Changing a nanobody one residue at a time

The target is a bacterial nucleotidyltransferase domain-containing protein.

Target sequence: MVEPNPKYLDEVRSILFNSLPKHSVRIYLFGSWARGKAQRISDIDVGIWPLQALPPAQLSRLREQFEESHIPYPVEIVDLSTVSPEFRERVLKEGILWNDFENASPSPKKL

Starting nanobody, numbered sequentially along the chain: QVQLVESGGGLVQAGGSLRLSCAASGRTDSILVMGWFRQAPGKEREFVAAIQVGIGITYYADSVKGRFTISRDNAKNTVYLQMNSLKPEDTAVYYCAAEVLESDGGPPHLAVYWGQGTQVTVSS

Backbone model:
Amino acid sequence: MVEPNPKYLDEVRSILFNSLPKHSVRIYLFGSWARGKAQRISDIDVGIWPLQALPPAQLSRLREQFEESHIPYPVEIVDLSTVSPEFRERVLKEGILWNDFENASPSPKKL
Amino acid sequence: QVQLVESGGGLVQAGGSLRLSCAASGRTDSILVMGWFRQAPGKEREFVAAIQVGIGITYYADSVKGRFTISRDNAKNTVYLQMNSLKPEDTAVYYCAAEVLESDGGPPHLAVYWGQGTQVTVSS
């Protein structure tokens, strides 16, 4: 049984954080990699939840970055705003949240 | 609406331990993440620890890894922060936070709810 190298998840995560407007998205790992059941041929499934409009073609450029990277797995980028409510709920509840909490958490409100 | 109530703060000697609690009430079904932030006098509020509701994945700031443990009691919508090996630089007001994904048939948005904070003071 093949166990994928977690280093590639770190690289995927780094590309996402450098490429997306951190305060305007939530990022989830889902699918077989999130369940610990990834195989040698498994896609890395990433859900992006835009909390406000992304610049035009942002996701297309992101997908090109993954194609040009050294990551040996297909990286599937899913825009969670365009999927069914049932699928979205499953990803939000069962996916692994990947956000940088200092940048992904809403700004602290004055108390 | 979600309400958060912290407890467990206090004065403790360096090397000691404290356990903070944060009970959530109200519309808790939509909470995605619960966690802790802290703010020392004259400093910006900083992330401490978080737990993703449901799957239970935990996250820690580097400054507290190995010393602090976040956990959640699913039945009570309560998260805990077990703080061990406390140092004077851990002195701060600790705030509980909950991130809630809210949707009302329109664009979804993220709402953050904060507790009022609990003081932790670590004497040398």

All structures and outcomes here are computed predictions, plausible but untested by experiment.

1. Q: Does p.Ala50Leu weaken or strengthen the binder's grip on the target? A: Neither, the predicted grip is essentially unchanged. Binder Ala50, in CDR2, rests against target Phe101, and leucine does the same. Elsewhere, binder Gln52 gains a contact with target Ile96 while binder Val33 loses one with Phe101, so the extra bulk seems only to redistribute the packing. The starting design remains the parent, the best design so far, on which each new variant is built.

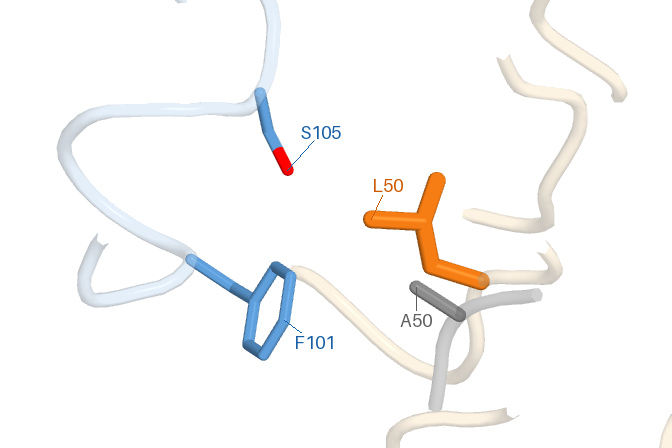
The p.Ala50Leu site, with the old side chain in gray, the new one in orange, and target Phe101 and Ser105 in blue. Only one of the repeated predictions is pictured each time, with dashes for its possible hydrogen bonds; the text counts only contacts that most of the models share.

2. Q: Does the nanobody bind better with p.Ile55Gly? A: No, it is predicted to bind far worse. In the parent, Ile55 of CDR2 lies against target Glu94 and Ile96. The variant cannot be placed reliably on the target, so its contacts are unknown. Glycine has no side chain to cover this stretch of target loop, which probably accounts for the loss.

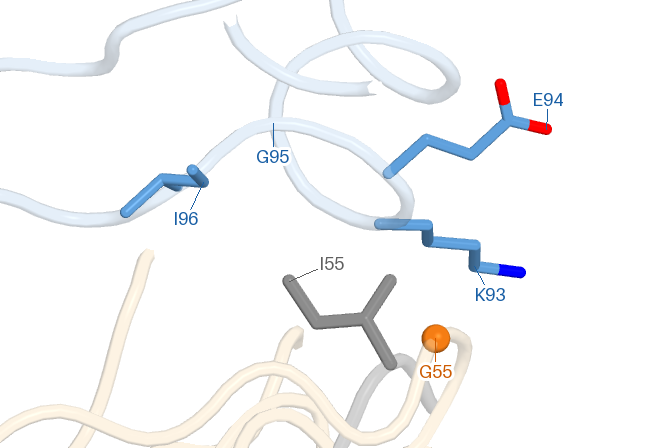
The p.Ile55Gly change beside target Lys93, Glu94, Gly95 and Ile96.

3. Q: How does the p.Glu99Tyr variant bind compared with the parent? A: It is expected to bind far more weakly. Binder Glu99, in CDR3, forms a salt bridge with target Arg26, and with tyrosine no dependable complex emerges. A neutral ring cannot supply the negative charge that pairs with arginine, a likely reason for the drop.

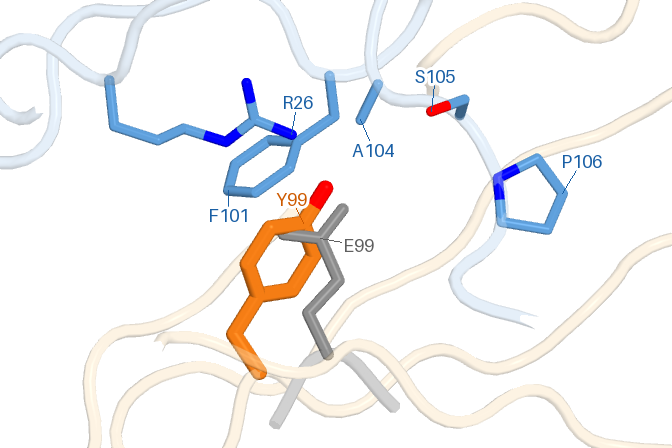
The p.Glu99Tyr change with target Arg26, Phe101 and Ala104 to Pro106.

4. Q: What happens to binding when p.Tyr59Val is introduced? A: Predicted binding decreases. Tyr59, in the binder's CDR2, hydrogen-bonds to the backbone of target Leu97 and leans on both Leu97 and Phe101. The variant's position on the target is uncertain. Valine gives up the hydroxyl and the ring together, so this result alone cannot say which matters.

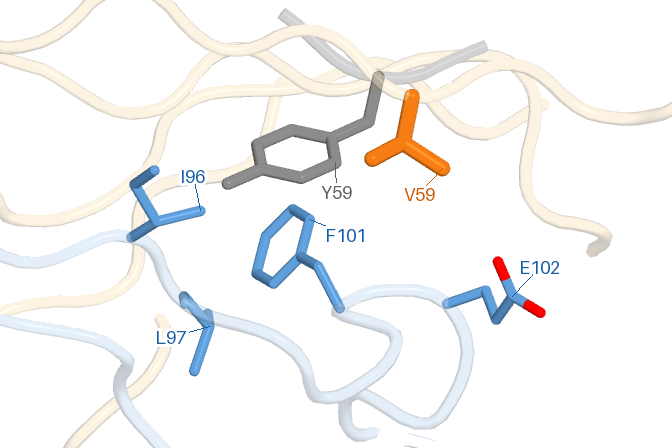
The p.Tyr59Val change near target Ile96, Leu97, Phe101 and Glu102.

5. Q: Is complex formation favored or disfavored by p.Glu99Asp? A: Disfavored, according to the prediction. Aspartate keeps the charge that binder Glu99 offers to target Arg26, but it is one carbon shorter. There is no trustworthy structure to show whether the salt bridge survives. A reasonable inference is that reach matters here as well as charge.

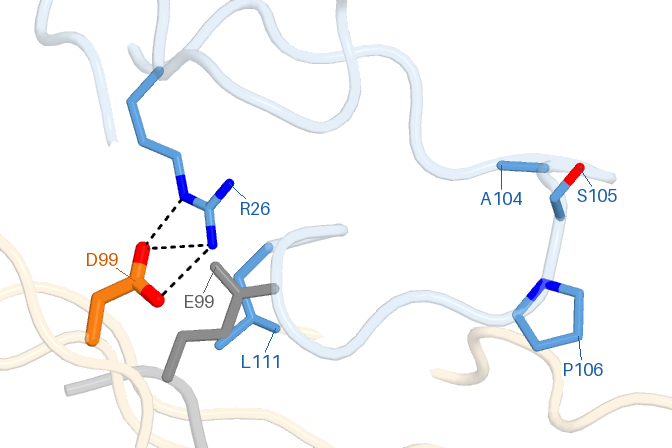
The p.Glu99Asp change with target Arg26, Ala104 to Pro106, and Leu111.

6. Q: Is the p.Ile55Tyr variant better, worse or a tie? A: Worse, by a large predicted margin. The compact isoleucine that meets target Glu94 and Ile96 becomes a long aromatic side chain, and the binder no longer settles into a clear position. Since glycine also does badly, the site appears to need a particular size and shape.

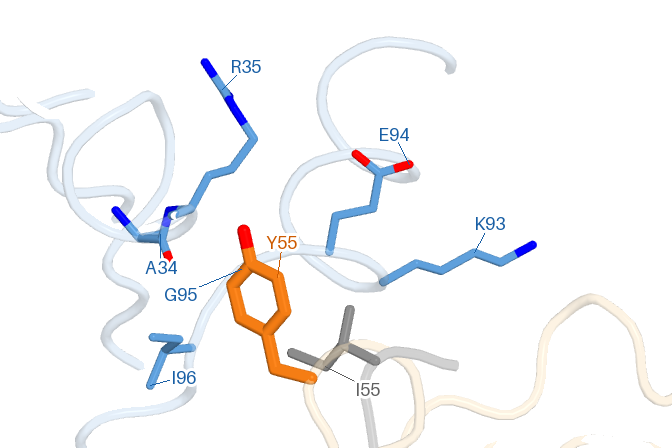
The p.Ile55Tyr change among target Ala34, Arg35 and Lys93 to Ile96.

7. Q: Does p.Tyr59Phe loosen or tighten the binder's hold? A: Neither, the modelled hold is about the same, and the parent keeps its tyrosine. Phenylalanine loses the hydrogen bond to the target's Leu97 backbone but still touches Leu97 and Phe101. Set beside the valine result, this suggests that the ring matters more than the hydroxyl. A new backbone hydrogen bond from binder Asp29 to target Lys93 may also offset some of the loss.

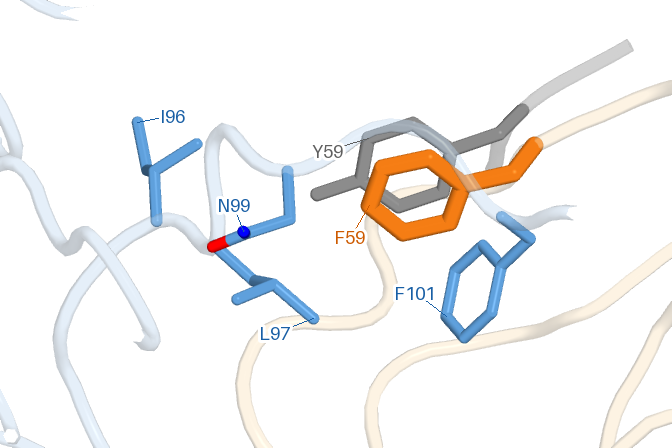
The p.Tyr59Phe change beside target Ile96, Leu97, Asn99 and Phe101.

8. Q: Is the target bound better with p.Gln52Phe? A: No, computed binding is far worse. Binder Gln52, in CDR2, hydrogen-bonds to the backbone of target Gly95 and Leu97. Its amide can both donate and accept hydrogen bonds, which suits an exposed stretch of main chain. Phenylalanine cannot replace those bonds, and that may be why the variant has no convincing placement.

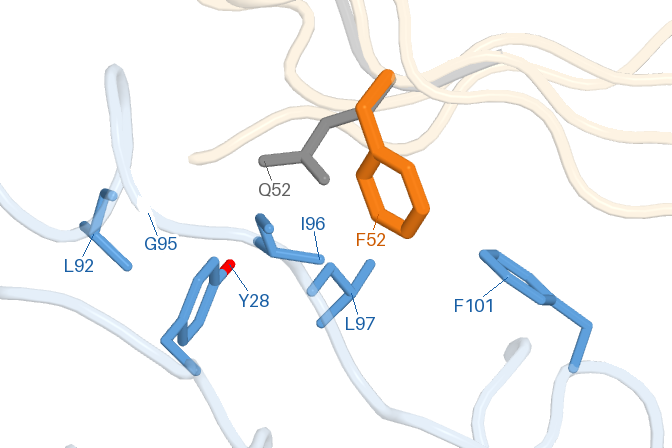
The p.Gln52Phe variant laid onto the parent's pose, with target Tyr28, Leu92, Gly95 to Leu97, and Phe101.

9. Q: How does binding of the p.Ile57Val variant compare with the parent's? A: It is predicted to be tighter. This CDR2 residue sits against target Ile96 both before and after losing a methyl group. The only other difference is that binder Val33 slips away from target Phe101, so the contacts do not explain the gain. The variant becomes the parent.

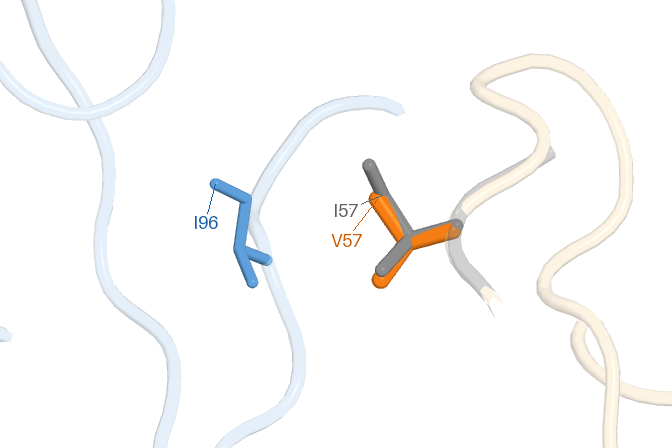
The p.Ile57Val change next to target Ile96.

10. Q: What does p.Gln52Ile do to binding? A: Binding is expected to fall sharply. In the current parent, Gln52 bonds to the backbone of target Gly95 and Leu97 and also nestles against Ile96 and Leu97. With isoleucine, the arrangement of the complex is unresolved. Two differently shaped hydrophobic residues now fare poorly here, which points to the amide's hydrogen bonds as the important feature.

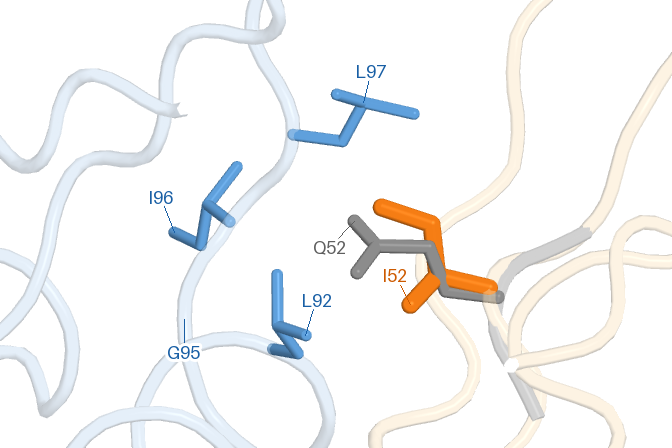
The p.Gln52Ile variant superimposed on the parent's pose, with target Leu92, Gly95, Ile96 and Leu97.

11. Q: Does p.Val33Ile favor or disfavor the complex? A: It favors the complex in the prediction. Val33, in the binder's CDR1, only grazes target Leu97 and Phe101 in the parent, whereas isoleucine makes firm contact with Phe101. The added methyl group probably closes a small gap beside the aromatic ring. This change is carried forward along with p.Ile57Val.

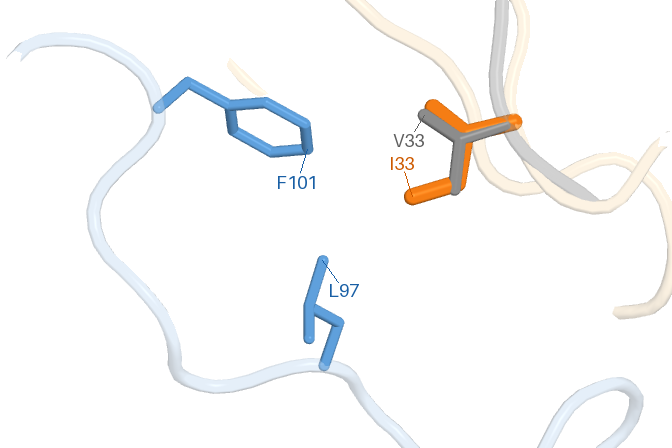
The p.Val33Ile change with target Leu97 and Phe101.

12. Q: Better, worse or tie: which describes p.Ile55Leu? A: Worse, and the computed loss is large. Leucine still meets target Glu94, but it trades the contact with Ile96 for one with Gly95. Leucine and isoleucine have the same atoms and branch at different points, so being hydrophobic and of the same size is apparently not enough. All three replacements at this position are consistent with a need for isoleucine's close fit against target Ile96.

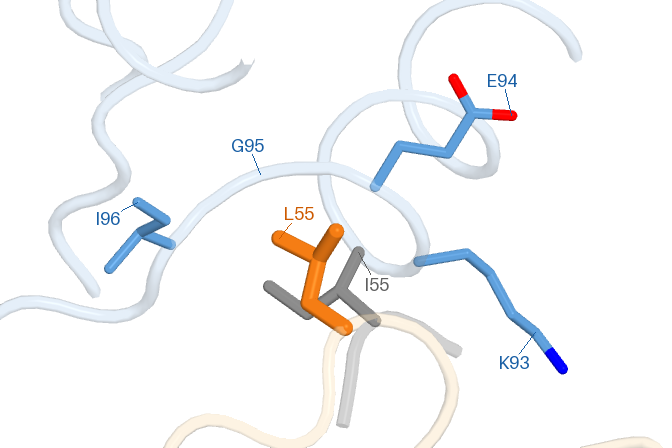
The p.Ile55Leu change alongside target Lys93, Glu94, Gly95 and Ile96.

13. Q: Is the grip weakened or strengthened by p.Leu32Thr? A: The predicted grip is greatly weakened. In the parent, Leu32 of CDR1 presses against target Leu92 and Lys93, at the end of a helix. Threonine is shorter and more polar, and would likely cover their hydrocarbon portions less well, though the variant's structure is too uncertain to confirm this.

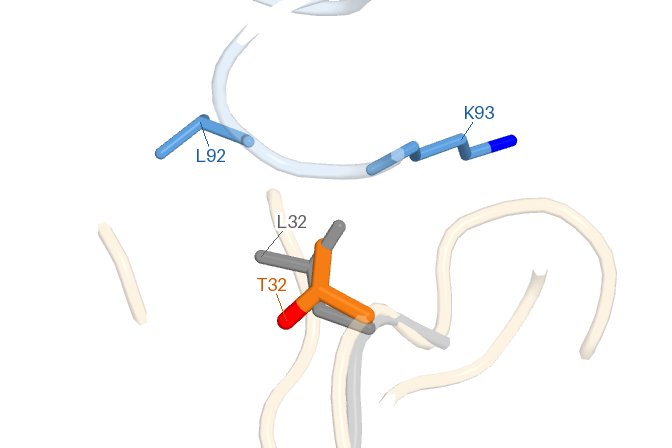
The p.Leu32Thr change beside target Leu92 and Lys93.

14. Q: Does p.Glu99Leu make the nanobody bind better? A: No, modelled binding is much worse. Leucine cannot form the salt bridge that binder Glu99 makes with target Arg26, and no reliable binding geometry is found. Both uncharged replacements cost their parents a great deal, while aspartate costs less, suggesting that the site wants a negative charge at glutamate's length.

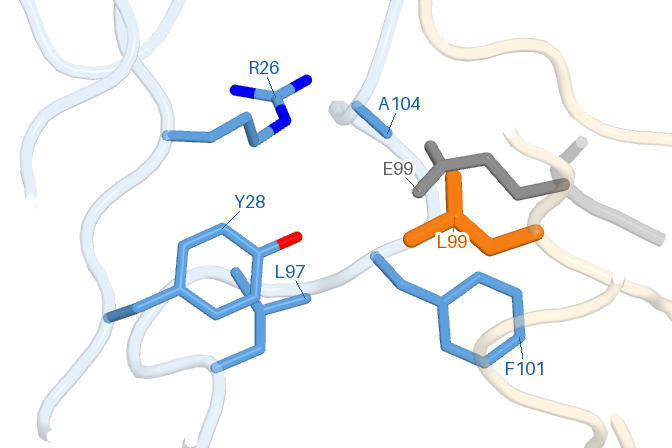
The p.Glu99Leu change with target Arg26, Tyr28, Leu97, Phe101 and Ala104.

15. Q: Compared with the parent, how does the p.His109Tyr variant bind? A: It is predicted to bind more tightly. Binder His109, in CDR3, just brushes target Trp49, and tyrosine has no consistent contact with the target at all. Elsewhere, Trp114 of the binder's framework gains a contact with target Ala104. The benefit may be indirect, perhaps through the way CDR3 sits, but the contacts do not establish that. The parent now takes on this change too.

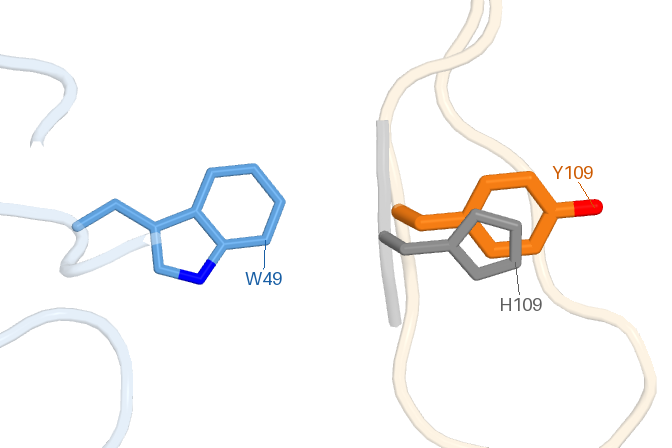
The p.His109Tyr change and target Trp49.

16. Q: If p.Leu101Arg is introduced, what happens to binding? A: Predicted binding drops steeply. Binder Leu101, in CDR3, is tucked against target Trp49, Glu89 and Leu92. Arginine could in principle pair with Glu89, but the variant yields no well-defined complex. Its long, charged side chain is probably a poor match for the nonpolar surface of Trp49 and Leu92.

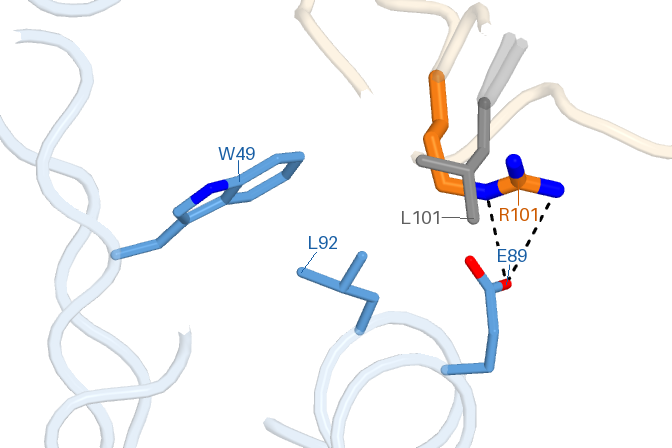
The p.Leu101Arg change among target Trp49, Glu89 and Leu92.

17. Q: Is formation of the complex favored or disfavored by p.Tyr113Asp? A: Neither, it is predicted to be about the same. This position at the end of the binder's CDR3 makes no lasting contact with the target as either tyrosine or aspartate, which may be why it tolerates such different chemistry. The change is not kept.

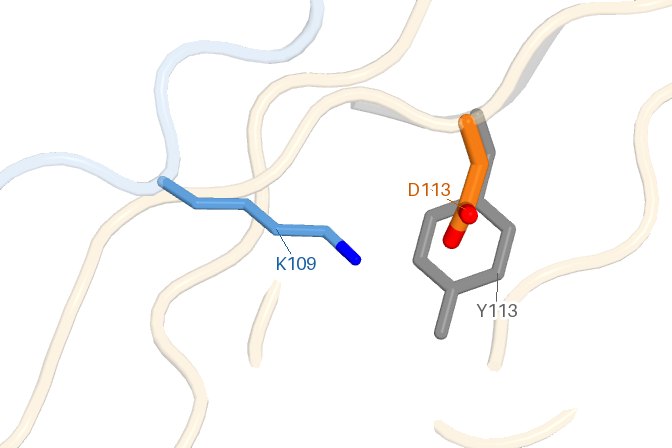
The p.Tyr113Asp change with target Lys109.

The best design overall is p.Val33Ile/p.Ile57Val/p.His109Tyr. It is predicted to bind far better than the starting nanobody, and its interface is modelled with confidence.

Final sequence: QVQLVESGGGLVQAGGSLRLSCAASGRTDSILIMGWFRQAPGKEREFVAAIQVGIGVTYYADSVKGRFTISRDNAKNTVYLQMNSLKPEDTAVYYCAAEVLESDGGPPYLAVYWGQGTQVTVSS

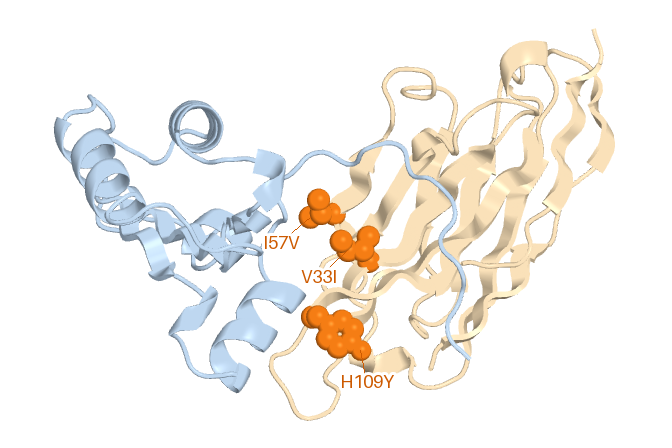
The whole final complex, with the target in pale blue, the binder in pale orange and the side chains that differ from the start as orange spheres.

What does this target want from a binder? The predictions favor a close match between CDR2 and the target stretch from Glu94 to Leu97. That means glutamine at binder position 52 to hydrogen-bond with the backbone, isoleucine at 55 to fit against Ile96, and valine in preference to isoleucine at 57. Around target Phe101, they favor isoleucine over valine at binder position 33 and an aromatic ring at 59, either tyrosine or phenylalanine.

They also favor keeping binder Glu99 opposite target Arg26, binder Leu32 against target Leu92 and Lys93, and binder Leu101 against target Trp49 and Leu92. Tyrosine is preferred to histidine at binder position 109, for reasons that remain unclear. In the final model, framework residues Phe37, Glu44 to Phe47, and Trp114 meet the target loop between Phe101 and Pro106, though no variant tests their importance.

The changes to avoid, by these predictions, are shortening or neutralizing the binder's acid at 99, making 52 hydrophobic, losing the ring at 59, and putting polar or charged residues in place of the leucines at 32 and 101. Positions 50 and 113 each tolerate the one replacement tried, without gain. Position 55 tolerates none of those tried, not even leucine.